The target is calcium-dependent protein kinase 24-like, from Branchiostoma.

Target sequence: MASSTDELEQECEKILSDKELFNDYVARMNHWMRLNNGRVIDLFRKFDTNGDSVVSYQEFKEGMQRLGAPCSLAELHLLAKLLDTDNSRTIDYMEFSKGLRYMRKI

Starting minibinder sequence: NKLELKYMKLFLSYFSPKIVNELKNFAIKLAKKRGVKVDPNDPAEVILKVLKAIKKGEDPDEEYEYSDVGFIFFMAYKFVNYFLRKAAAQ

Predicted starting complex, target first:
């Protein structure tokens, strides 16, 4: 069964405190994002039903899983926490997509 | 800010010297296009200064800035800000 929110938070702190886990997580995500950034941007644009560029943590995690992101649920939860700059439990996907565009060739 | 630099150094400590150098070189590239003066002797200072110089709401599409480590570069400041938020809550 999927972990509770408390278990997810504990796993996120474990990843943040373990250099090798964090490096592996970011490297895997960086590699996948190089190949899939357009798909990610397009998917989350569709989740923005009211046009305010905001998605919930649940929508974010489900969308990334649908696209085949090579991350555990805890690793996706951590990404959401890092992106959630105002602790609203929502993500501004325009800011996220801006970061993905740094992977486009000049 | 000493605390920002501390957390950037922590972030960079997670990666090989090769990756850190790639991040630094990308930051220098971005600095040049924006007229930002940087000292190349400390990767953490260079990267942090450039990330702070990128304006809120600035759109990179017009300039097509690119690096294979672009996601890592973007996440660096998210990591720093996450730890700053945690420190402020204590």
């Amino acid at each position: 069964m999927a972990s509770s929110t408390d278990e997810l938070e504990q796993e996120c702190e474990k990843i943040l405190s373990d250099k090798e886990l964090f490096n592996d997580y970011v490297a895997r995500m960086n590699h996948w994002m190089r190949l899939n950034n357009g798909r990610v941007i397009d998917l989350f644009r569709k989740f923005d039903t009211n046009g305010d560029s905001v998605v919930s943590y649940q929508e974010f995690k489900e969308g990334m899983q649908r696209l085949g992101a090579p991350c555990s649920l805890a690793e996706l939860h951590l990404l959401a926490k890092l992106l959630d700059t105002d602790n609203s439990r929502t993500i501004d996907y325009m800011e996220f997509s801006k970061g993905l565009r740094y992977m486009r060739k000049i | 800010n000493k605390l920002e630099l501390k957390y950037m150094k922590l972030f960079l400590s997670y990666f090989s010297p090769k990756i850190v150098n790639e991040l630094k070189n990308f930051a220098i590239k971005l600095a040049k296009k924006r007229g930002v003066k940087v000292d190349p002797n400390d990767p953490a200072e260079v990267i942090l200064k450039v990330l702070k110089a990128i304006k809120k709401g600035e759109d990179p599409d017009e300039e097509y800035e690119y690096s294979d480590v672009g996601f890592i570069f973007f996440m660096a400041y998210k990591f720093v800000n996450y730890f700053l938020r945690k420190a402020a809550a204590q």

All structures and effects on binding described here are computed predictions, not measurements.

The first variant carries K56E in the binder's third helix, where Lys56 has no lasting contact with the target. The mutation is predicted to be harmless but no improvement, so the starting design stays. Glu56 also lies clear of the target, which probably explains why reversing the charge matters little.

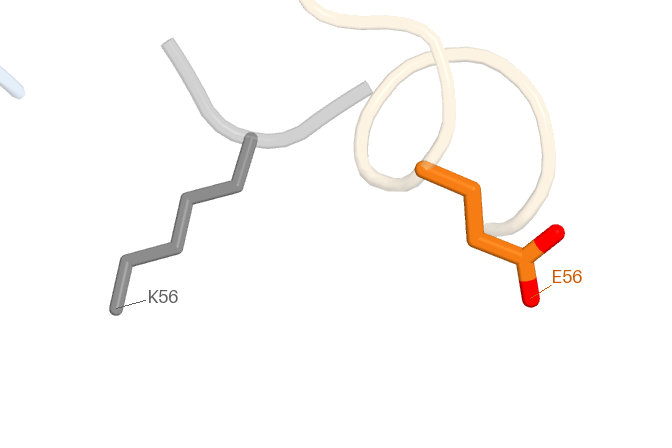
K56E, with no target residue near enough to draw; close-ups show old side chains in gray, new ones in orange and target residues in blue. Dashes in these pictures mark polar contacts in a single prediction; the text counts only contacts that most of the models share.

In the fourth helix, I72Y replaces an isoleucine lying against the target's Val26 and Asn30. This variant comes out ahead in the prediction and becomes the best design so far. Tyr72 keeps both neighbors and reaches the target's Ala27, suggesting that a broad ring covers this helical surface better.

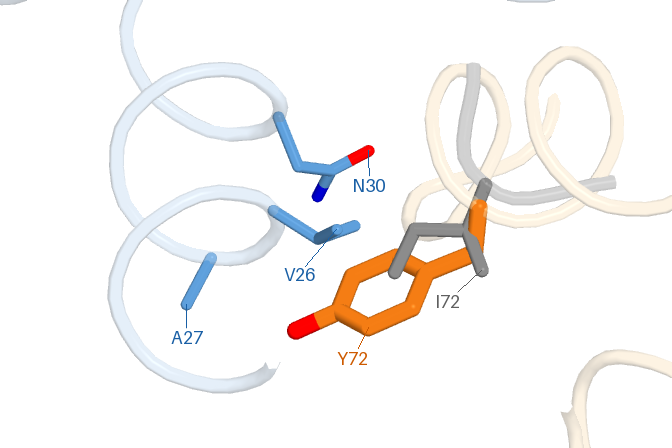
I72Y beside target Val26, Ala27 and Asn30.

The next variant combines G70W, Y72T and K86R. Gly70 hydrogen-bonds to target Asn30, Tyr72 covers its new patch, and Lys86 pairs with target Glu13. The set is predicted to be harmful and is dropped. Trp70 finds a hydrophobic site around target Met33 and Leu100, and Arg86 keeps the salt bridge, but Thr72 loses target Ala27. Either the missing ring or crowding by tryptophan could be responsible.

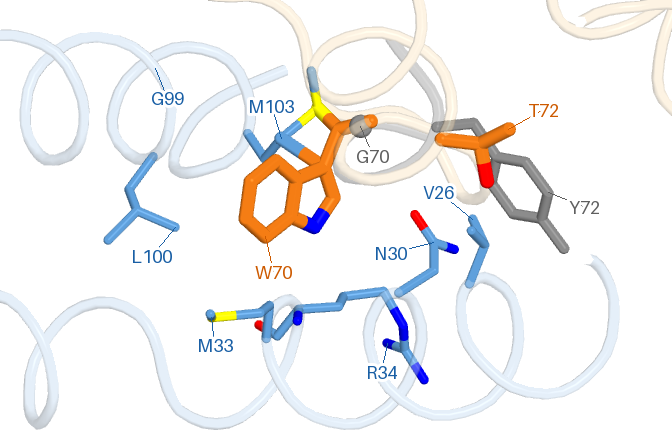
G70W and Y72T with target Val26, Asn30, Met33 and Leu100.

Y64F, Y66Q and F71Y alter three aromatic residues. In the binder's loop, Tyr64 touches target Arg101 and Tyr102, and Tyr66 lies along target residues 103–105; nearby, Phe71 nestles among the target's Val26, Met29, Asn30, Met33 and Met103. The prediction puts this variant behind the best design so far. Phe64 loses target Arg101, Gln66 disengages, and Tyr71 loses target Val26 while bringing a hydroxyl among methionines. Any of these could contribute.

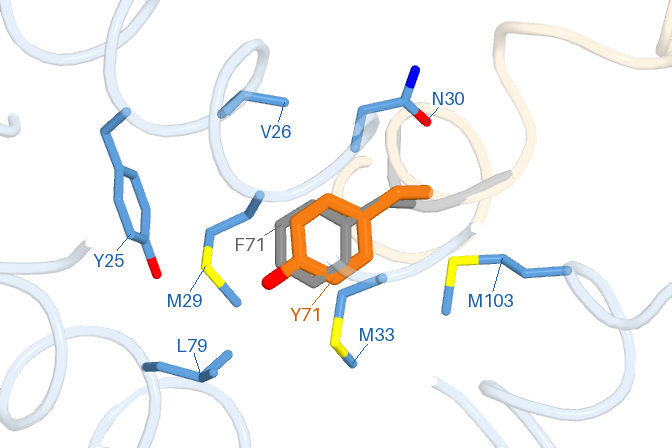
F71Y among target Val26, Met29, Met33 and Met103.

S13G, Y14D and S67Y come next. Ser13 grazes target Lys19, Tyr14 rests against target Leu16, Lys19 and Phe22, and Ser67 shares a backbone hydrogen bond with target Tyr102. Together the mutations are predicted to be harmful. Asp14 gives up the packing and hydrogen bond that tyrosine made with target Leu16, and Tyr67 lacks serine's backbone bond, plausibly loosening two separate regions.

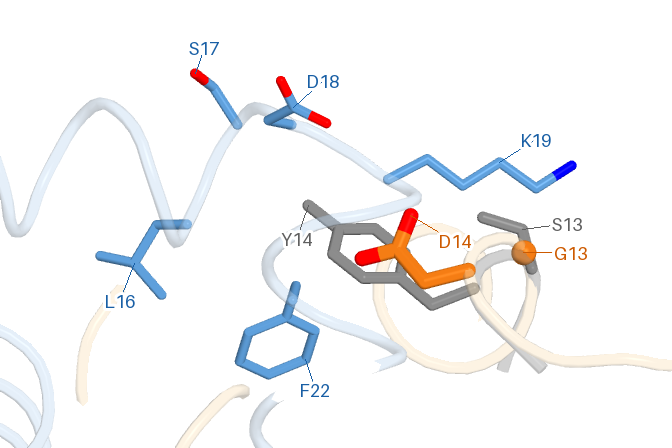
Y14D and S13G near target Leu16, Lys19 and Phe22.

In the third helix, I54L, K55E and K56E change an isoleucine that brushes target Tyr102 and two lysines without stable partners. The variant comes out level in the prediction and is not kept. Leu54 settles against that tyrosine while both glutamates remain free, so these positions appear peripheral.

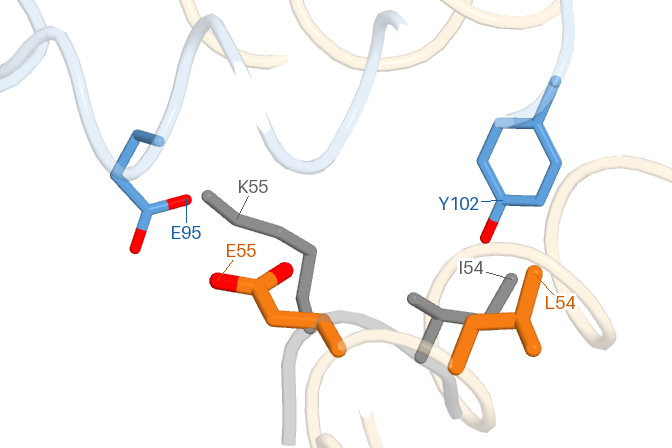
I54L and K55E with target Glu95 and Tyr102.

Another variant joins L30I, K55E and Y66P. Leu30 skims target Tyr102, Lys55 has no steady partner, and Tyr66 contacts target Met103, Arg104 and Lys105. The combination is predicted to be helpful, and all three mutations are carried forward with I72Y. Ile30 and Glu55 make no lasting contact, but target Arg104 gains hydrogen bonds to the backbone of binder Pro66 and Ser67, plus a salt bridge to binder Asp68. Proline restricts the backbone and may hold this loop in a suitable shape, although its effect is not isolated.

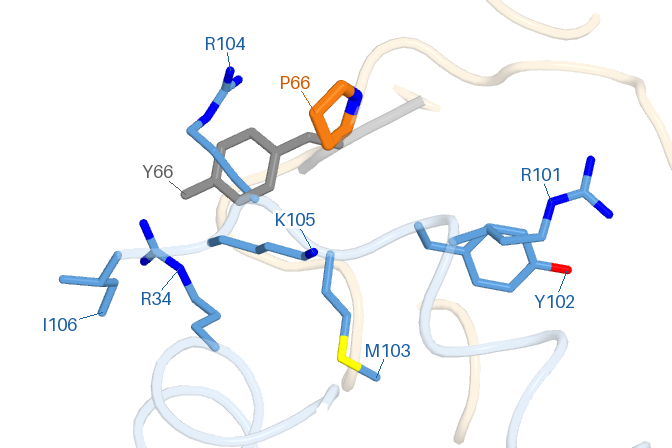
Y66P beside target Arg34, Met103 and Arg104.

I54L, K56E and D68G are made on this new background. Ile54 is at the fringe of target Tyr102 and Lys56 is off the interface, while Asp68 forms salt bridges with target Arg34 and Arg104. This variant comes out behind in the prediction. Leu54 gains contact with the tyrosine, but Gly68 loses both bridges. That loss is the likelier cause, since the other two mutations were tolerated earlier.

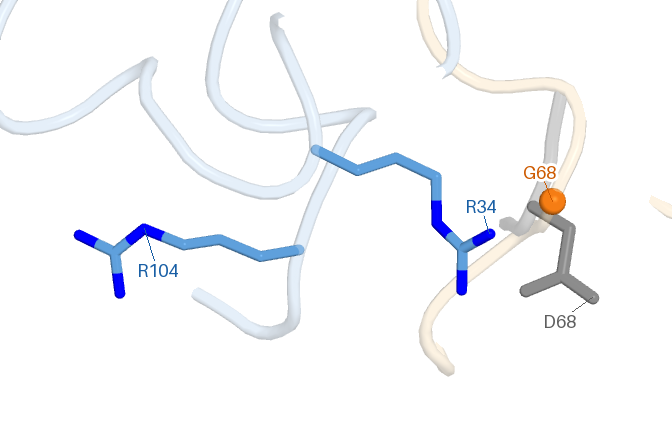
D68G with target Arg34 and Arg104.

F15Y adds a hydroxyl to a binder loop residue touching target Phe22, Asn23 and Val26. It is predicted to be harmless, though without benefit, and Phe15 stays. Tyr15 holds the first two contacts and loses the third; retaining the ring apparently suffices.

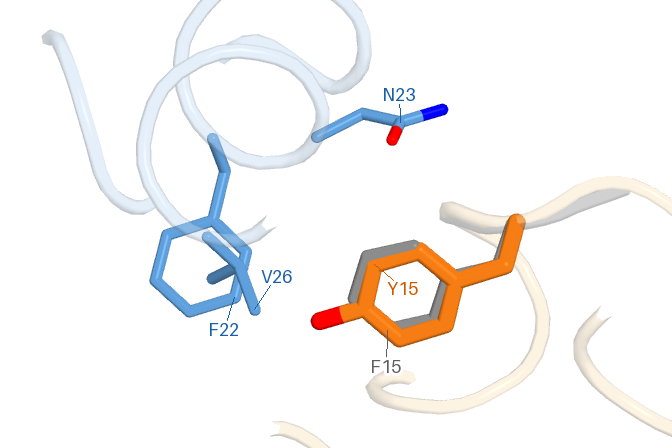
F15Y against target Phe22, Asn23 and Val26.

S13E, E62K and F71Y change the serine near target Lys19, a glutamate whose backbone bonds to target Arg101, and the phenylalanine among the target's methionines. In the prediction, the variant comes out far behind. Glu13 gains a salt bridge to that lysine, but Lys62 loses the backbone bond. Tyr71 shifts away from target Val26 and Met29 and hydrogen-bonds to the backbone of target Met33. Both variants containing F71Y fare poorly, hinting that this hydrophobic site disfavors a hydroxyl, though neither tests it alone.

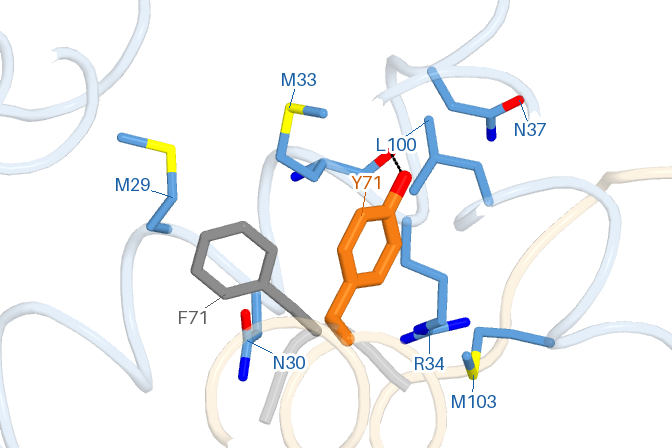
F71Y with target Met29, Met33, Arg34 and Leu100.

F74K puts lysine in place of a fourth-helix ring that contacts target Leu83, Phe96, Gly99 and Tyr102. The mutation is predicted to be very harmful. Lys74 hydrogen-bonds to the backbone of target Glu95 but loses the leucine and tyrosine contacts. A slender, charged chain probably fills this hydrophobic hollow poorly and is costly to remove from water.

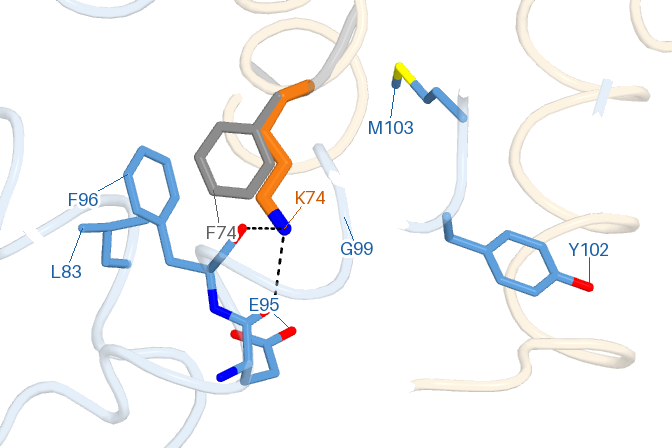
F74K among target Leu83, Glu95, Phe96 and Tyr102.

In the binder's second helix, Phe26 leans on target Tyr102, and F26E makes it acidic. The variant comes out behind in the prediction. Glu26 finds no stable partner, and binder Pro66 and Ser67 lose their hydrogen bonds to target Arg104. The aromatic contact may help position the stretch of target that the loop grips.

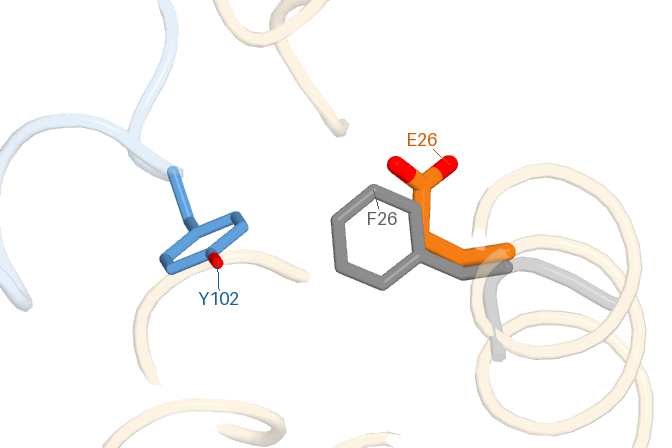
F26E near target Tyr102.

D68G now appears alone, removing the carboxylate between target Arg34 and Arg104. It is predicted to be harmful. Gly68 keeps a backbone hydrogen bond to target Asn30, but both salt bridges vanish and neighboring loop contacts are lost. This supports the inference that the charge anchors the loop, although glycine's flexibility may also matter.

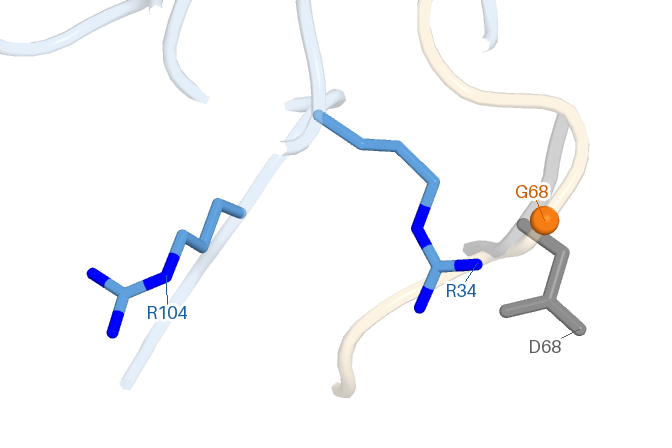
D68G alone, beside target Arg34 and Arg104.

D68Y, V69L and F71M replace that same aspartate, a valine just reaching target Asn30, and the ring in the methionine-rich site. The prediction places this variant behind the best design so far. Tyr68 lies against target Arg34 but cannot form salt bridges, Leu69 stays marginal, and Met71 loses target Val26 and Met103. Lost charge pairing and a less complete fit are both plausible causes.

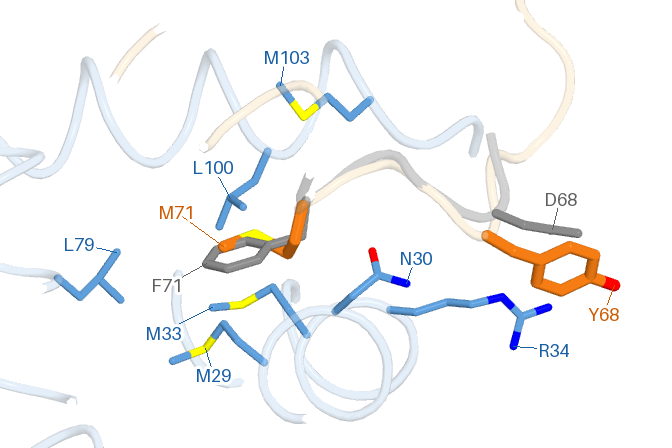
F71M and D68Y with target Met29, Met33, Arg34 and Met103.

Within the binder's loop, P60A, E62R and Y64F are combined. Pro60 has no regular partner, Glu62 bonds through its backbone to target Arg101, and Tyr64 touches target Arg101 and Tyr102. The variant comes out about even in the prediction and is not adopted. Ala60 grazes the arginine, Arg62 preserves the bond, and Phe64 retains only the tyrosine contact. A bond made by the backbone can survive a side-chain swap, which may explain the tolerated charge reversal.

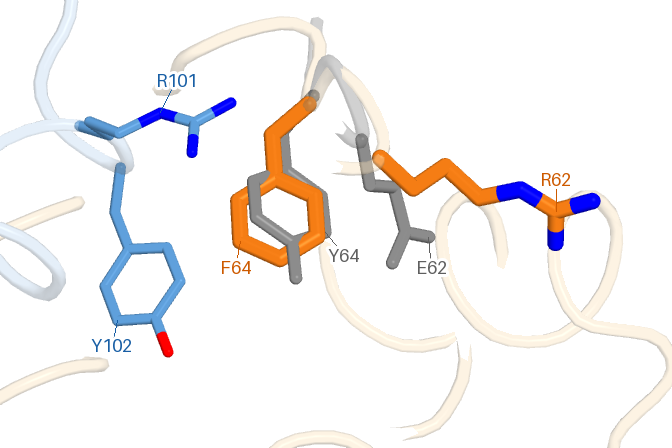
Y64F and E62R beside target Arg101 and Tyr102.

F11G, F74L and F79D exchange three binder phenylalanines. Phe11 touches target Phe22, Phe74 occupies the hollow by target Phe96, and Phe79 contacts target Leu16 and Phe22. The combination is predicted to be very harmful. The complex cannot be modelled reliably, so the new contacts are unknown. Removing so much hydrophobic surface while placing a charge beside nonpolar residues is a likely cause.

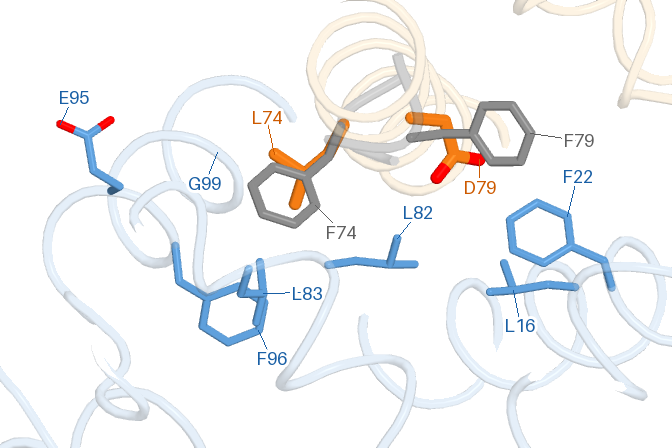
F74L and F79D with target Leu16, Phe22, Leu83 and Phe96.

Y72M substitutes a flexible chain for the ring covering target Val26, Ala27 and Asn30. This variant comes out far behind in the prediction. Met72 misses the alanine, and the binder's loop loses hydrogen bonds to target Arg104. Isoleucine and threonine also miss that alanine, suggesting that the ring's reach matters, though the local contacts do not fully explain so large a drop.

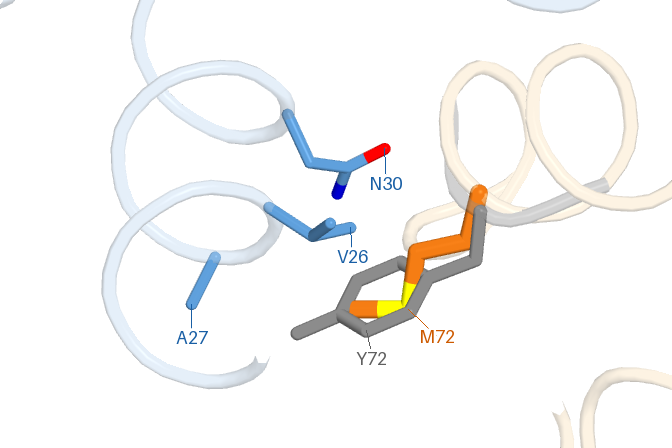
Y72M against target Val26, Ala27 and Asn30.

The best design overall carries L30I, K55E, Y66P and I72Y, and comes out far ahead of the starting design in the prediction.

Final sequence: NKLELKYMKLFLSYFSPKIVNELKNFAIKIAKKRGVKVDPNDPAEVILKVLKAIEKGEDPDEEYEPSDVGFYFFMAYKFVNYFLRKAAAQ

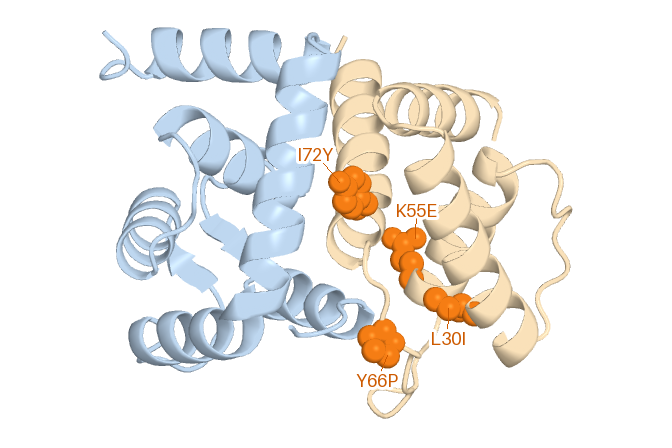
The final complex, with the target in pale blue, the binder in pale orange and the side chains changed by L30I, K55E, Y66P and I72Y as orange spheres.

Against this target, the predictions favor a binder with an aromatic face. Single mutations support Tyr72 across target Val26, Ala27 and Asn30, Phe74 beside target Leu83 and Phe96, and Phe26 against target Tyr102. Combined mutations suggest, less directly, keeping Phe71 among the target's methionines and Phe11, Tyr14 and Phe79 around the target's Leu16 and Phe22.

In the binder's loop, the predictions favor Asp68 between target Arg34 and Arg104, with a backbone that hydrogen-bonds to target Tyr102 and Arg104, possibly aided by Pro66. Binder positions 54–56, 60, 62 and 64 tolerate some change, and position 15 accepts phenylalanine or tyrosine. The changes to avoid are swapping interface rings for charged or smaller residues, removing the acid at position 68 and, probably, adding a hydroxyl at position 71.